# Design review: a nanobody against a Bacillaceae DUF370 domain-containing protein

Target sequence: MYIHLGDDFVVPSKDVIFIMDYPSSKTSDIVSEFLEKQKEKVIQLSEGDAKSIVVTEKHIYFSPLSSSTLKKRAHIAFDIDSTRKISIMAP

Starting nanobody (VHH): EVQLVESGGGLVQPGRSLTLSCAASGFTSSIVIMGWYRQAPGKQRELVAAILGGDTRYADSVKGRFTISRDNAKNSIYLQMNSLRPEDTALYYCAAWPDSSLPPYWGQGTQVTVSS

Folding the sequences together gives this model.
Amino acid sequence: MYIHLGDDFVVPSKDVIFIMDYPSSKTSDIVSEFLEKQKEKVIQLSEGDAKSIVVTEKHIYFSPLSSSTLKKRAHIAFDIDSTRKISIMAP
Amino acid sequence: EVQLVESGGGLVQPGRSLTLSCAASGFTSSIVIMGWYRQAPGKQRELVAAILGGDTRYADSVKGRFTISRDNAKNSIYLQMNSLRPEDTALYYCAAWPDSSLPPYWGQGTQVTVSS
Repeated sequence: MYIHLGDDFVVPSKDVIFIMDYPSSKTSDIVSEFLEKQKEKVIQLSEGDAKSIVVTEKHIYFSPLSSSTLKKRAHIAFDIDSTRKISIMAP
Repeated sequence: EVQLVESGGGLVQPGRSLTLSCAASGFTSSIVIMGWYRQAPGKQRELVAAILGGDTRYADSVKGRFTISRDNAKNSIYLQMNSLRPEDTALYYCAAWPDSSLPPYWGQGTQVTVSS
């Protein structure tokens, strides 16, 4: 099973670890630092207009499709803690 | 020296519960994502659950039965496995993605066997 990430690019659905909104990556220092340190493994599927980030085992994709669109395609259930009590901030 | 040490596996009857633990040590940078994979004999390794900050992801086959949690102070994750089924039988691996590595580091695995 493959997921279309836009621009005719596909990845095996089994390789997908996380799908997140691109703007959400800017509000978390942990995510921002991860993306910067992994920049050589980032594949941009659109120029400057990313809507979502797809983390896989081997690459990180910046997709022009929204995270909700990709989650529907991926058949991935995300279980977000409804209390949101733990946003562990690094010093 | 990076280490991931799993524990908590065992032989249990269908319908019972187990809690797996994984302790991470030796990492020089922040661990961004941690997760559990499993591999049954003759099958491909599959993602069971992963955690990033407060966000969690589960495989469809375990949703509603398994819960991943993380203790950042101990660099540890846990997998609460409820309502276990024979098809959950597998070697369960801990995986960690530090901010400096996209291929994860792997533990050695802990065996879970669900049988009458």

The site centred on a hydrophobic patch, formed by the target's strand residues I17 and F18 and helix residues I30 and F34. The target's E33, K37, Q38, E40, K41 and E57 made a polar rim. Numbering is sequential along each chain and follows no antibody scheme.

All structures and outcomes here were predicted by computation, and none was measured. A script chose the replacements and made each mutant from the best design so far, called the template. Replacements always refer to the binder.

## The F18 strand and the F34 helix

The first mutant carried V32I, D55S, D99Y and S101T. Binder V32 had rested on target I30 and F34, D99 had formed a salt bridge with target K37 near the like-charged E33, and D55 and S101 had made only glancing contact. The predicted verdict was that binding worsened. The mutant could not be placed reliably, leaving no contacts to explain why.

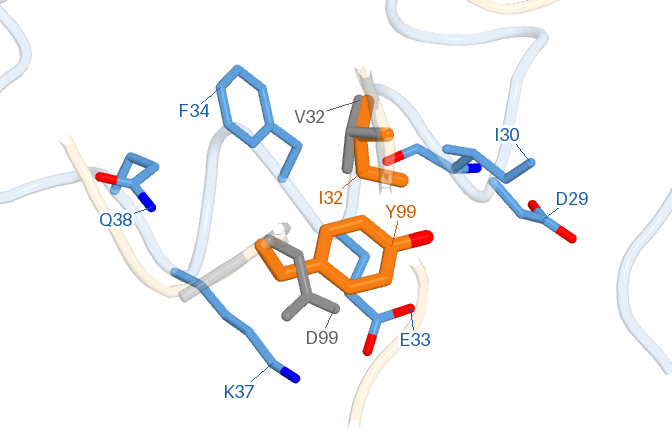
D99Y and V32I laid onto the template's pose near target I30, F34 and K37, with old side chains gray, new ones orange and target residues blue. In every panel, a dashed line is a polar contact in that particular model; a bond that most other predictions lack is treated as absent in the text.

V32I, D99Y and S101T were then combined with L52Q, at a leucine that had lain against target F18. Given these replacements, the mutant was expected to fall short of the template. Its position was uncertain too, and the three shared replacements may have been responsible.

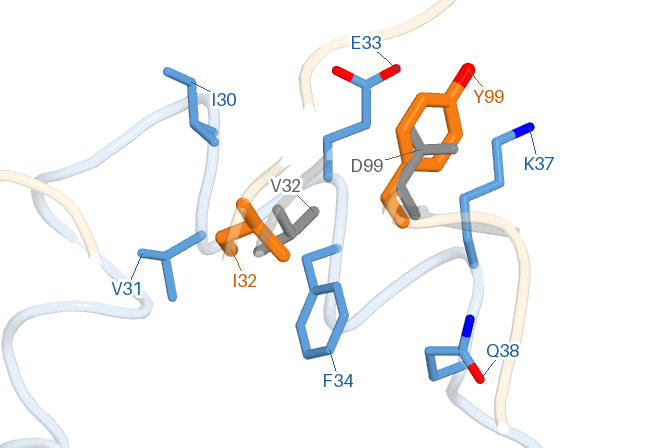
D99Y and V32I beside target I30, E33, F34 and K37.

I33V and R57L changed two residues facing the strand. Binder I33 had touched target I17 and F18, while R57 had leaned on F18 and hydrogen-bonded to the target's V16 backbone. This mutant probably bound less strongly in the model. No dependable pose emerged, though a leucine side chain could not have supplied that hydrogen bond.

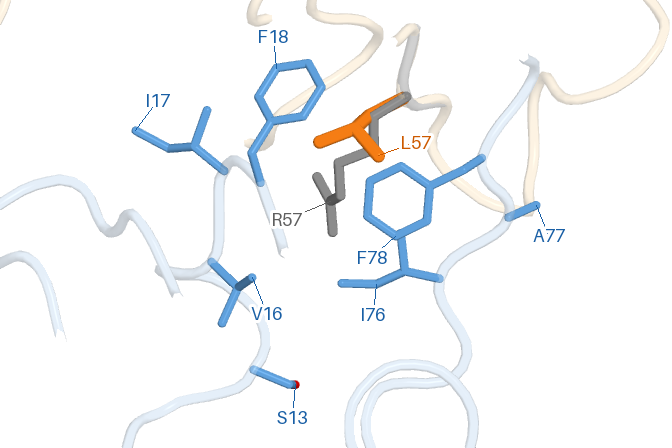
R57L laid onto the template's pose near target V16, I17 and F18.

A50I and R57V altered two contacts with target F18, alongside P98F, which replaced a proline grazing the helix, and D99R, which replaced the partner of target K37. Modelled with the target, this was seemingly a weaker binder. Without a settled pose, the four effects could not be separated.

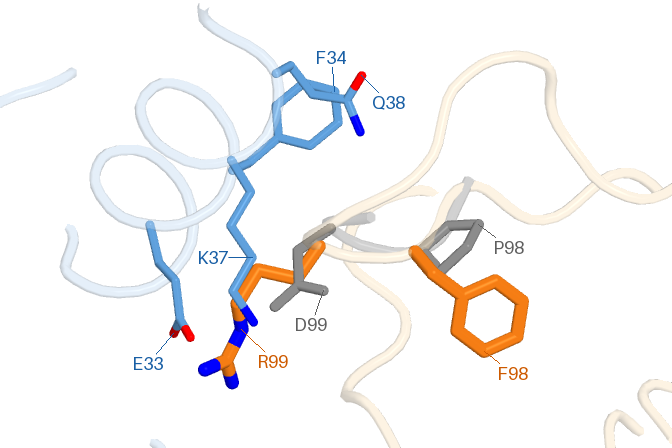
D99R and P98F laid onto the template's pose near target E33, F34, K37 and Q38.

I33L, G54E, R57Y and L102I came together. Binder I33 and R57 had held the strand, G54 had no steady partner, and L102 had touched target K41, K58, H59 and I60. With these in the binder, predicted affinity fell. The placement was again unreliable and the cause unclear, and the starting design remained the template.

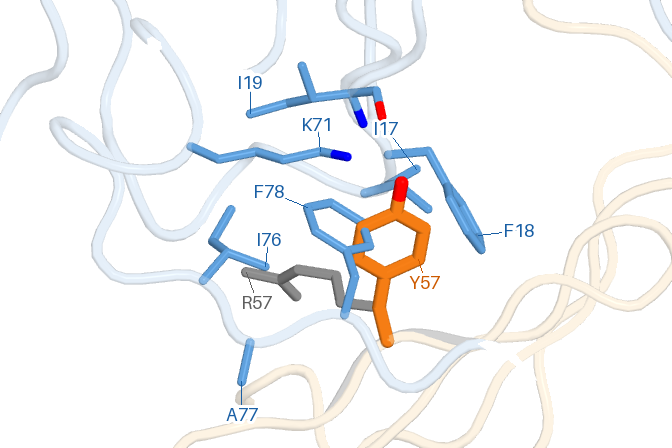
R57Y laid onto the template's pose near target I17, F18 and F78.

## CDR3 and the polar rim

D99Q and P103S replaced the aspartate near target E33 and K37, and a proline that had brushed target K41 and E57. The computed verdict was that binding improved, and both were carried forward. Binder Q99 gave up the salt bridge, kept its backbone hydrogen bond to target Q38 and bonded to the target's I30 backbone. S103 had no steady contact. Relief of the repulsion from E33 plausibly helped, although removing the proline may also have relaxed the loop.

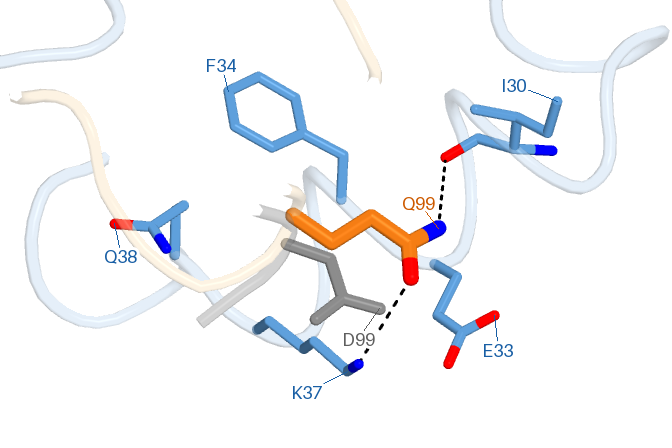
D99Q among target I30, E33, F34, K37 and Q38.

L102R and P104W followed. In this template, L102 had touched target F34, Q38, K41, H59 and I60, whereas P104 had no steady partner. The mutant was expected to surpass the template, and took its place. The pose shifted, with R102 forming a salt bridge to target E40 and a backbone hydrogen bond to K41, despite lying near the positive K37. Binder W104 covered target I17 and E57, framework L47 reached I17, and W97 gained target F34 and Q38. Together these apparently outweighed the loss of Q99's hydrogen bonds to target I30 and Q38.

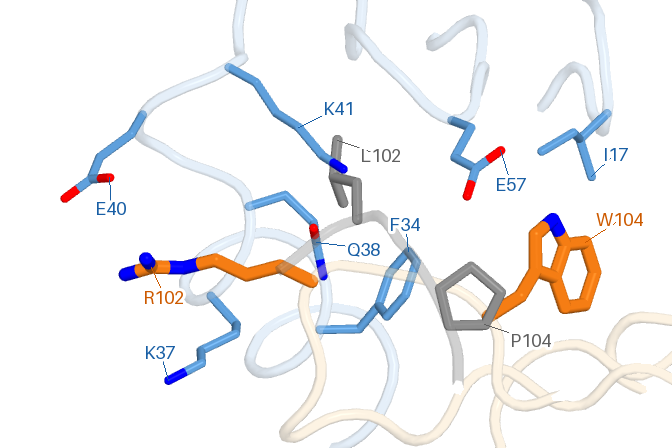
L102R and P104W with target I17, K37, E40, K41 and E57.

## The central patch and the target's C-terminal stretch

I51V, L52I, G53R and S100R were tried together. Binder L52 had sat against target F18 and I86, while the other three had only skimmed the surface. By prediction, this mutant probably bound far less strongly. R100 gained a salt bridge to target E33 and I52 kept F18, but binder L47 and A50 lost target I17 and F18, respectively. An exposed charge pair seemed a poor exchange for hydrophobic packing.

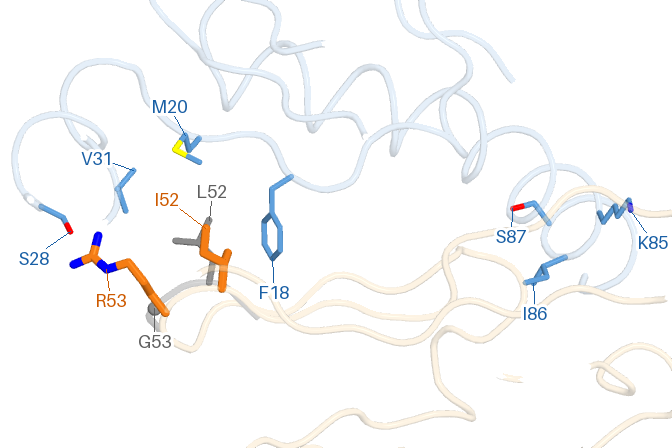
L52I and G53R near target F18, S28, V31 and I86.

S30M and I51Y replaced a serine touching target I30 and I88 and an isoleucine grazing target F18. The modelled complex suggested a weaker binder. M30 kept only I88, and Y51 made little contact. Binder Q99 lost target I30 and R102 left target K37, so a looser hold on the helix may have contributed.

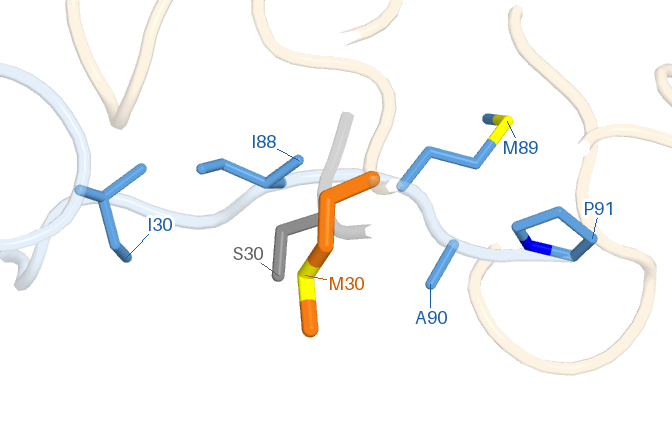
S30M near target I30 and I88.

W97F and Q99Y changed CDR3. Binder W97 had spanned target I17, F34, Q38, V55 and E57, while Q99 had touched target I30 and F34 and hydrogen-bonded to E33. With this pair, computed affinity fell sharply. No trustworthy pose was found. Phenylalanine may have been too small to fill the tryptophan's place, but its effect was not isolated.

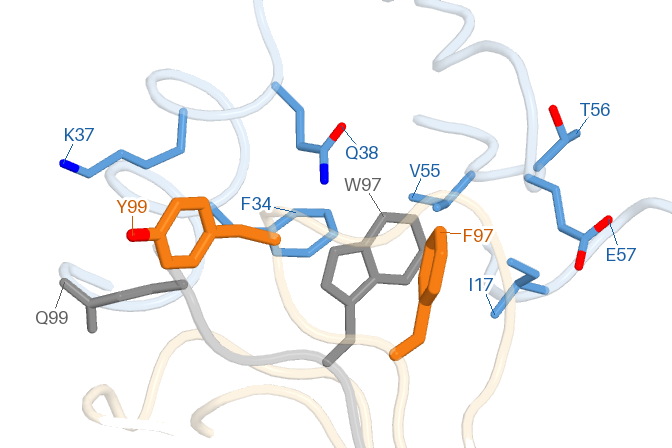
W97F and Q99Y with target I17, F34, Q38 and E57.

G53S and W104N replaced a glycine lightly touching target K85, I86 and S87, and the tryptophan over target I17 and E57. The predicted verdict was much worse binding. The pose was unresolved, though a small polar asparagine would presumably have shielded I17 poorly.

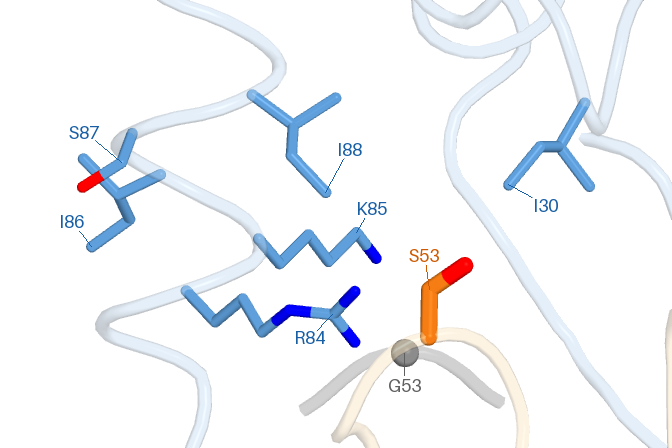
G53S near target K85, I86 and S87.

L52I was paired with Y58E. Binder L52 had contacted target F18 and I86, and Y58 had shared a backbone hydrogen bond with target A77. This mutant was expected to bind less well than the template. In a shifted pose, I52 touched target F18 and V31 and binder D60 bonded to target H75. However, E58 had no steady partner and binder I33 left target I17 and F18, losses that may have outweighed the gains.

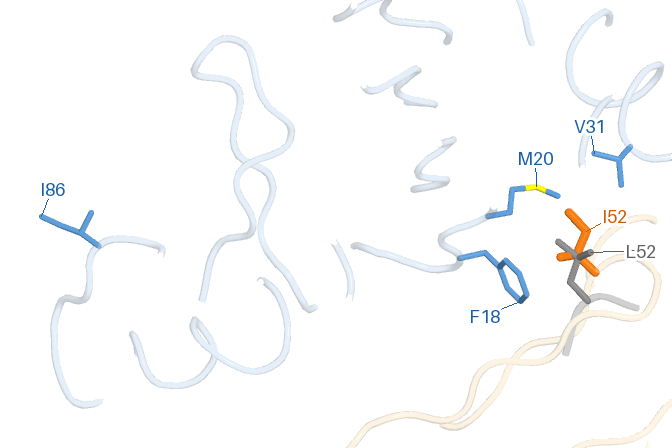
L52I among target F18, M20, V31 and I86.

R57Y and W97Y each introduced a tyrosine. Binder R57 had bonded to the target's V16 backbone and touched F18, I76 and F78, while W97 had bridged strand and helix. The mutant probably bound far less strongly, according to the model. It could not be positioned with confidence, which suggested that tyrosine was a poor substitute at one or both sites.

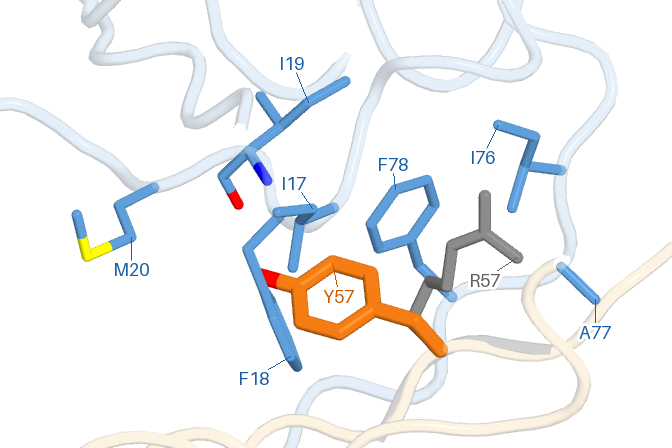
R57Y laid onto the template's pose near target F18, I76 and F78.

L52Q, G54S, D55S and Q99Y came next. Binder L52 and D55 had touched target F18, D55 had also bonded to the target's D81 backbone, G54 had grazed target K85, and Q99 had bonded to target E33. As modelled, this was seemingly a much weaker binder. Q52 and S55 still met F18, and Y99 lay against target E33 and F34, but both hydrogen bonds disappeared and binder I33 lost F18. A more polar covering for that ring may have been part of the cost.

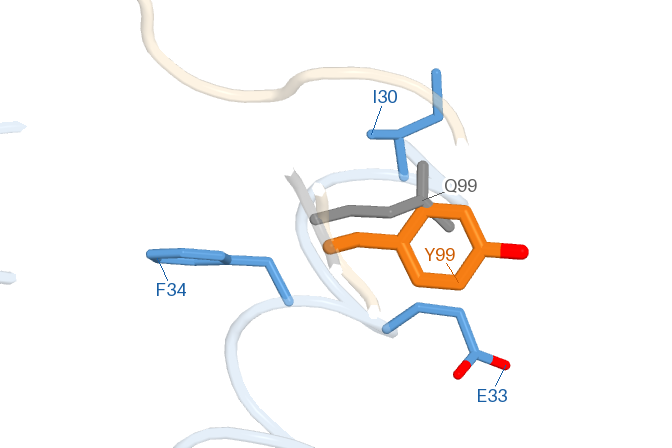
Q99Y beside target I30, E33 and F34.

L52M, G54D and D55S changed the same CDR2 residues near target F18, K85 and D81, and W97F changed the tryptophan spanning target I17 and F34. With these in the binder, predicted affinity dropped steeply. There was no reliable pose to interpret, as with both earlier mutants lacking W97.

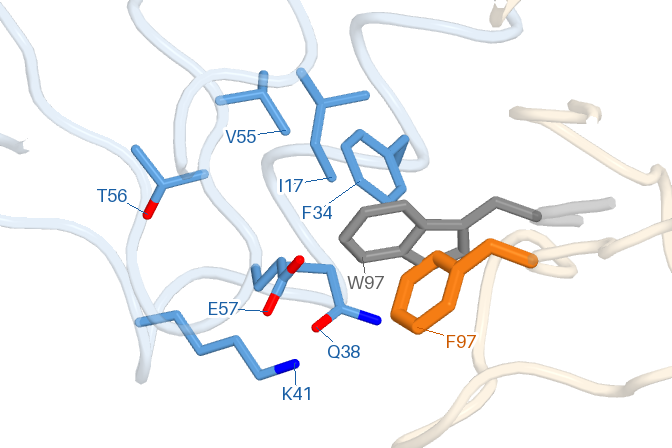
W97F among target I17, F34, Q38, V55 and E57.

## The flanks of the hydrophobic patch

G54Q, D55W, T56Y and Q99L were combined. Binder D55 and T56 had bonded to the target backbone at D81 and D79, G54 had brushed target K85, and Q99 had bonded to target E33. The computed verdict was improved binding, and all four entered the template. W55 spread across target F18, M20, S24, S25, S28 and V31, and L99 lay along target E33, F34 and K37. Q54 and Y56 made little or no contact, while binder S103 gained a hydrogen bond to target E57. Burying more nonpolar surface likely repaid the lost bonds, although no replacement was tested alone.

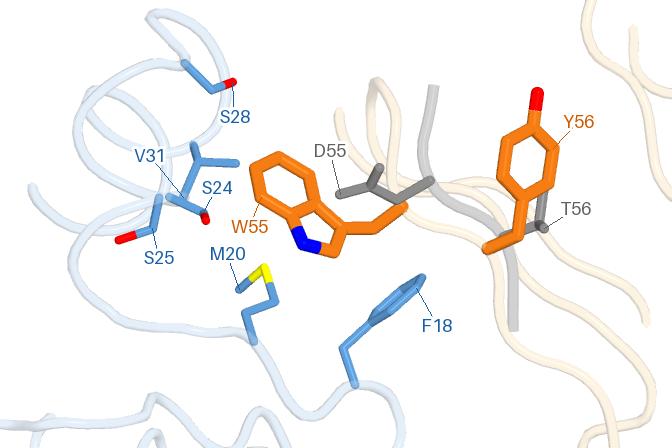
D55W and T56Y near target F18, M20, S24, S25, S28 and V31, with the old binder laid onto the new pose.

W55M and W104K replaced the tryptophan on that broad surface and the one over target I17 and E57. Given both, the mutant was expected to fall far short of the template. M55 touched target F18, M20 and I80 but missed the serines and V31. K104 formed a salt bridge with target E57, which exchanged its hydrogen bond with binder S103 for one with binder Y37. Flexible chains apparently could not stand in for the broad rings.

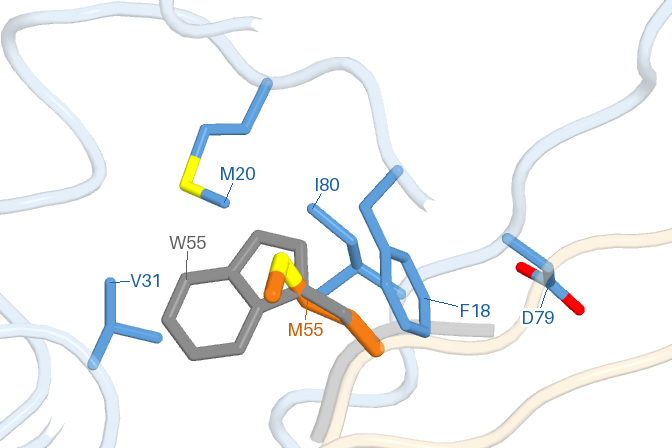
W55M near target F18, M20, V31 and I80, with the old binder laid onto the new pose.

V32I and L99Y enlarged two residues facing the helix. Binder V32 had touched target I30 and F34, and L99 had touched target E33, F34 and K37. In the prediction, this mutant probably bound far less strongly. I32 kept the same partners, Y99 lost K37 but made a backbone hydrogen bond to target Q38, and the pose shifted. Crowding was possible, but the contacts did not explain so large a drop.

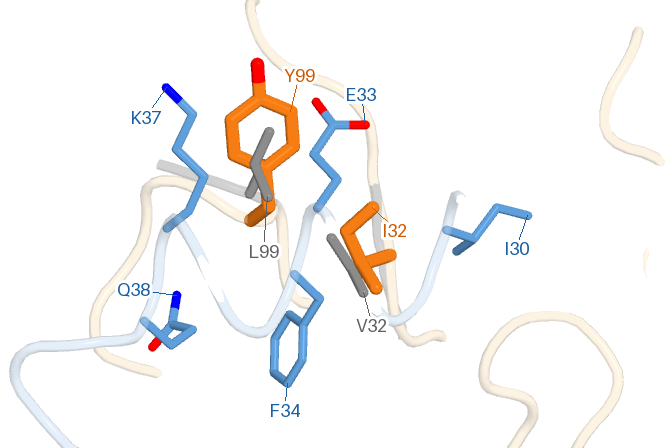
L99Y and V32I near target I30, E33, F34 and Q38, with the old binder laid onto the new pose.

## The interface as a whole

The best design carried G54Q, D55W, T56Y, D99L, L102R, P103S and P104W. It was predicted to bind far better than the start, with moderate confidence in its modelled interface.

Final sequence: EVQLVESGGGLVQPGRSLTLSCAASGFTSSIVIMGWYRQAPGKQRELVAAILGQWYRYADSVKGRFTISRDNAKNSIYLQMNSLRPEDTALYYCAAWPLSSRSWYWGQGTQVTVSS

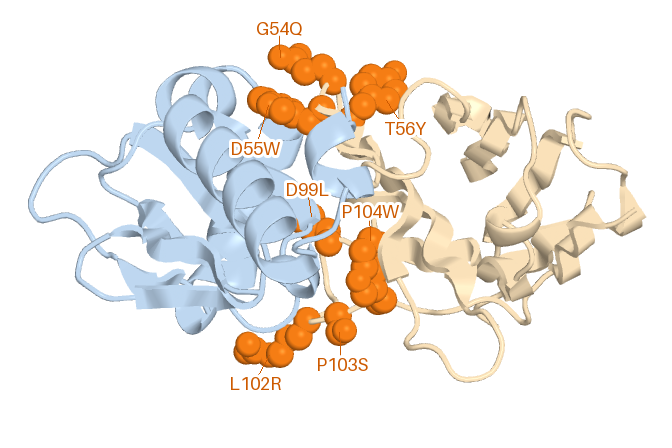
The whole final complex, with the target pale blue, the binder pale orange and side chains that differ from the start as orange spheres.

The predictions favored broad hydrophobic coverage of the target's I17, F18 and F34. Tryptophan suited binder positions 55, 97 and 104, supported by the aliphatic V32, I33, L47, A50 and L52. Position 99 did best with an uncharged, medium-sized side chain, glutamine or leucine. The favored polar contacts joined binder R57 to the target's V16 backbone, R102 to target E40 and K41, S103 to target E57, and the S101 backbone to target Q38.

The predictions argued against replacing binder R57 or W97, since no mutant that did so kept a reliable pose. Mutants that gave up L52 or W104, or put tyrosine at 99, also always fell behind. Because every mutant carried several replacements, these preferences rested on recurring patterns. Overall, the predictions favored new salt bridges at the rim only when the hydrophobic packing at the centre was preserved.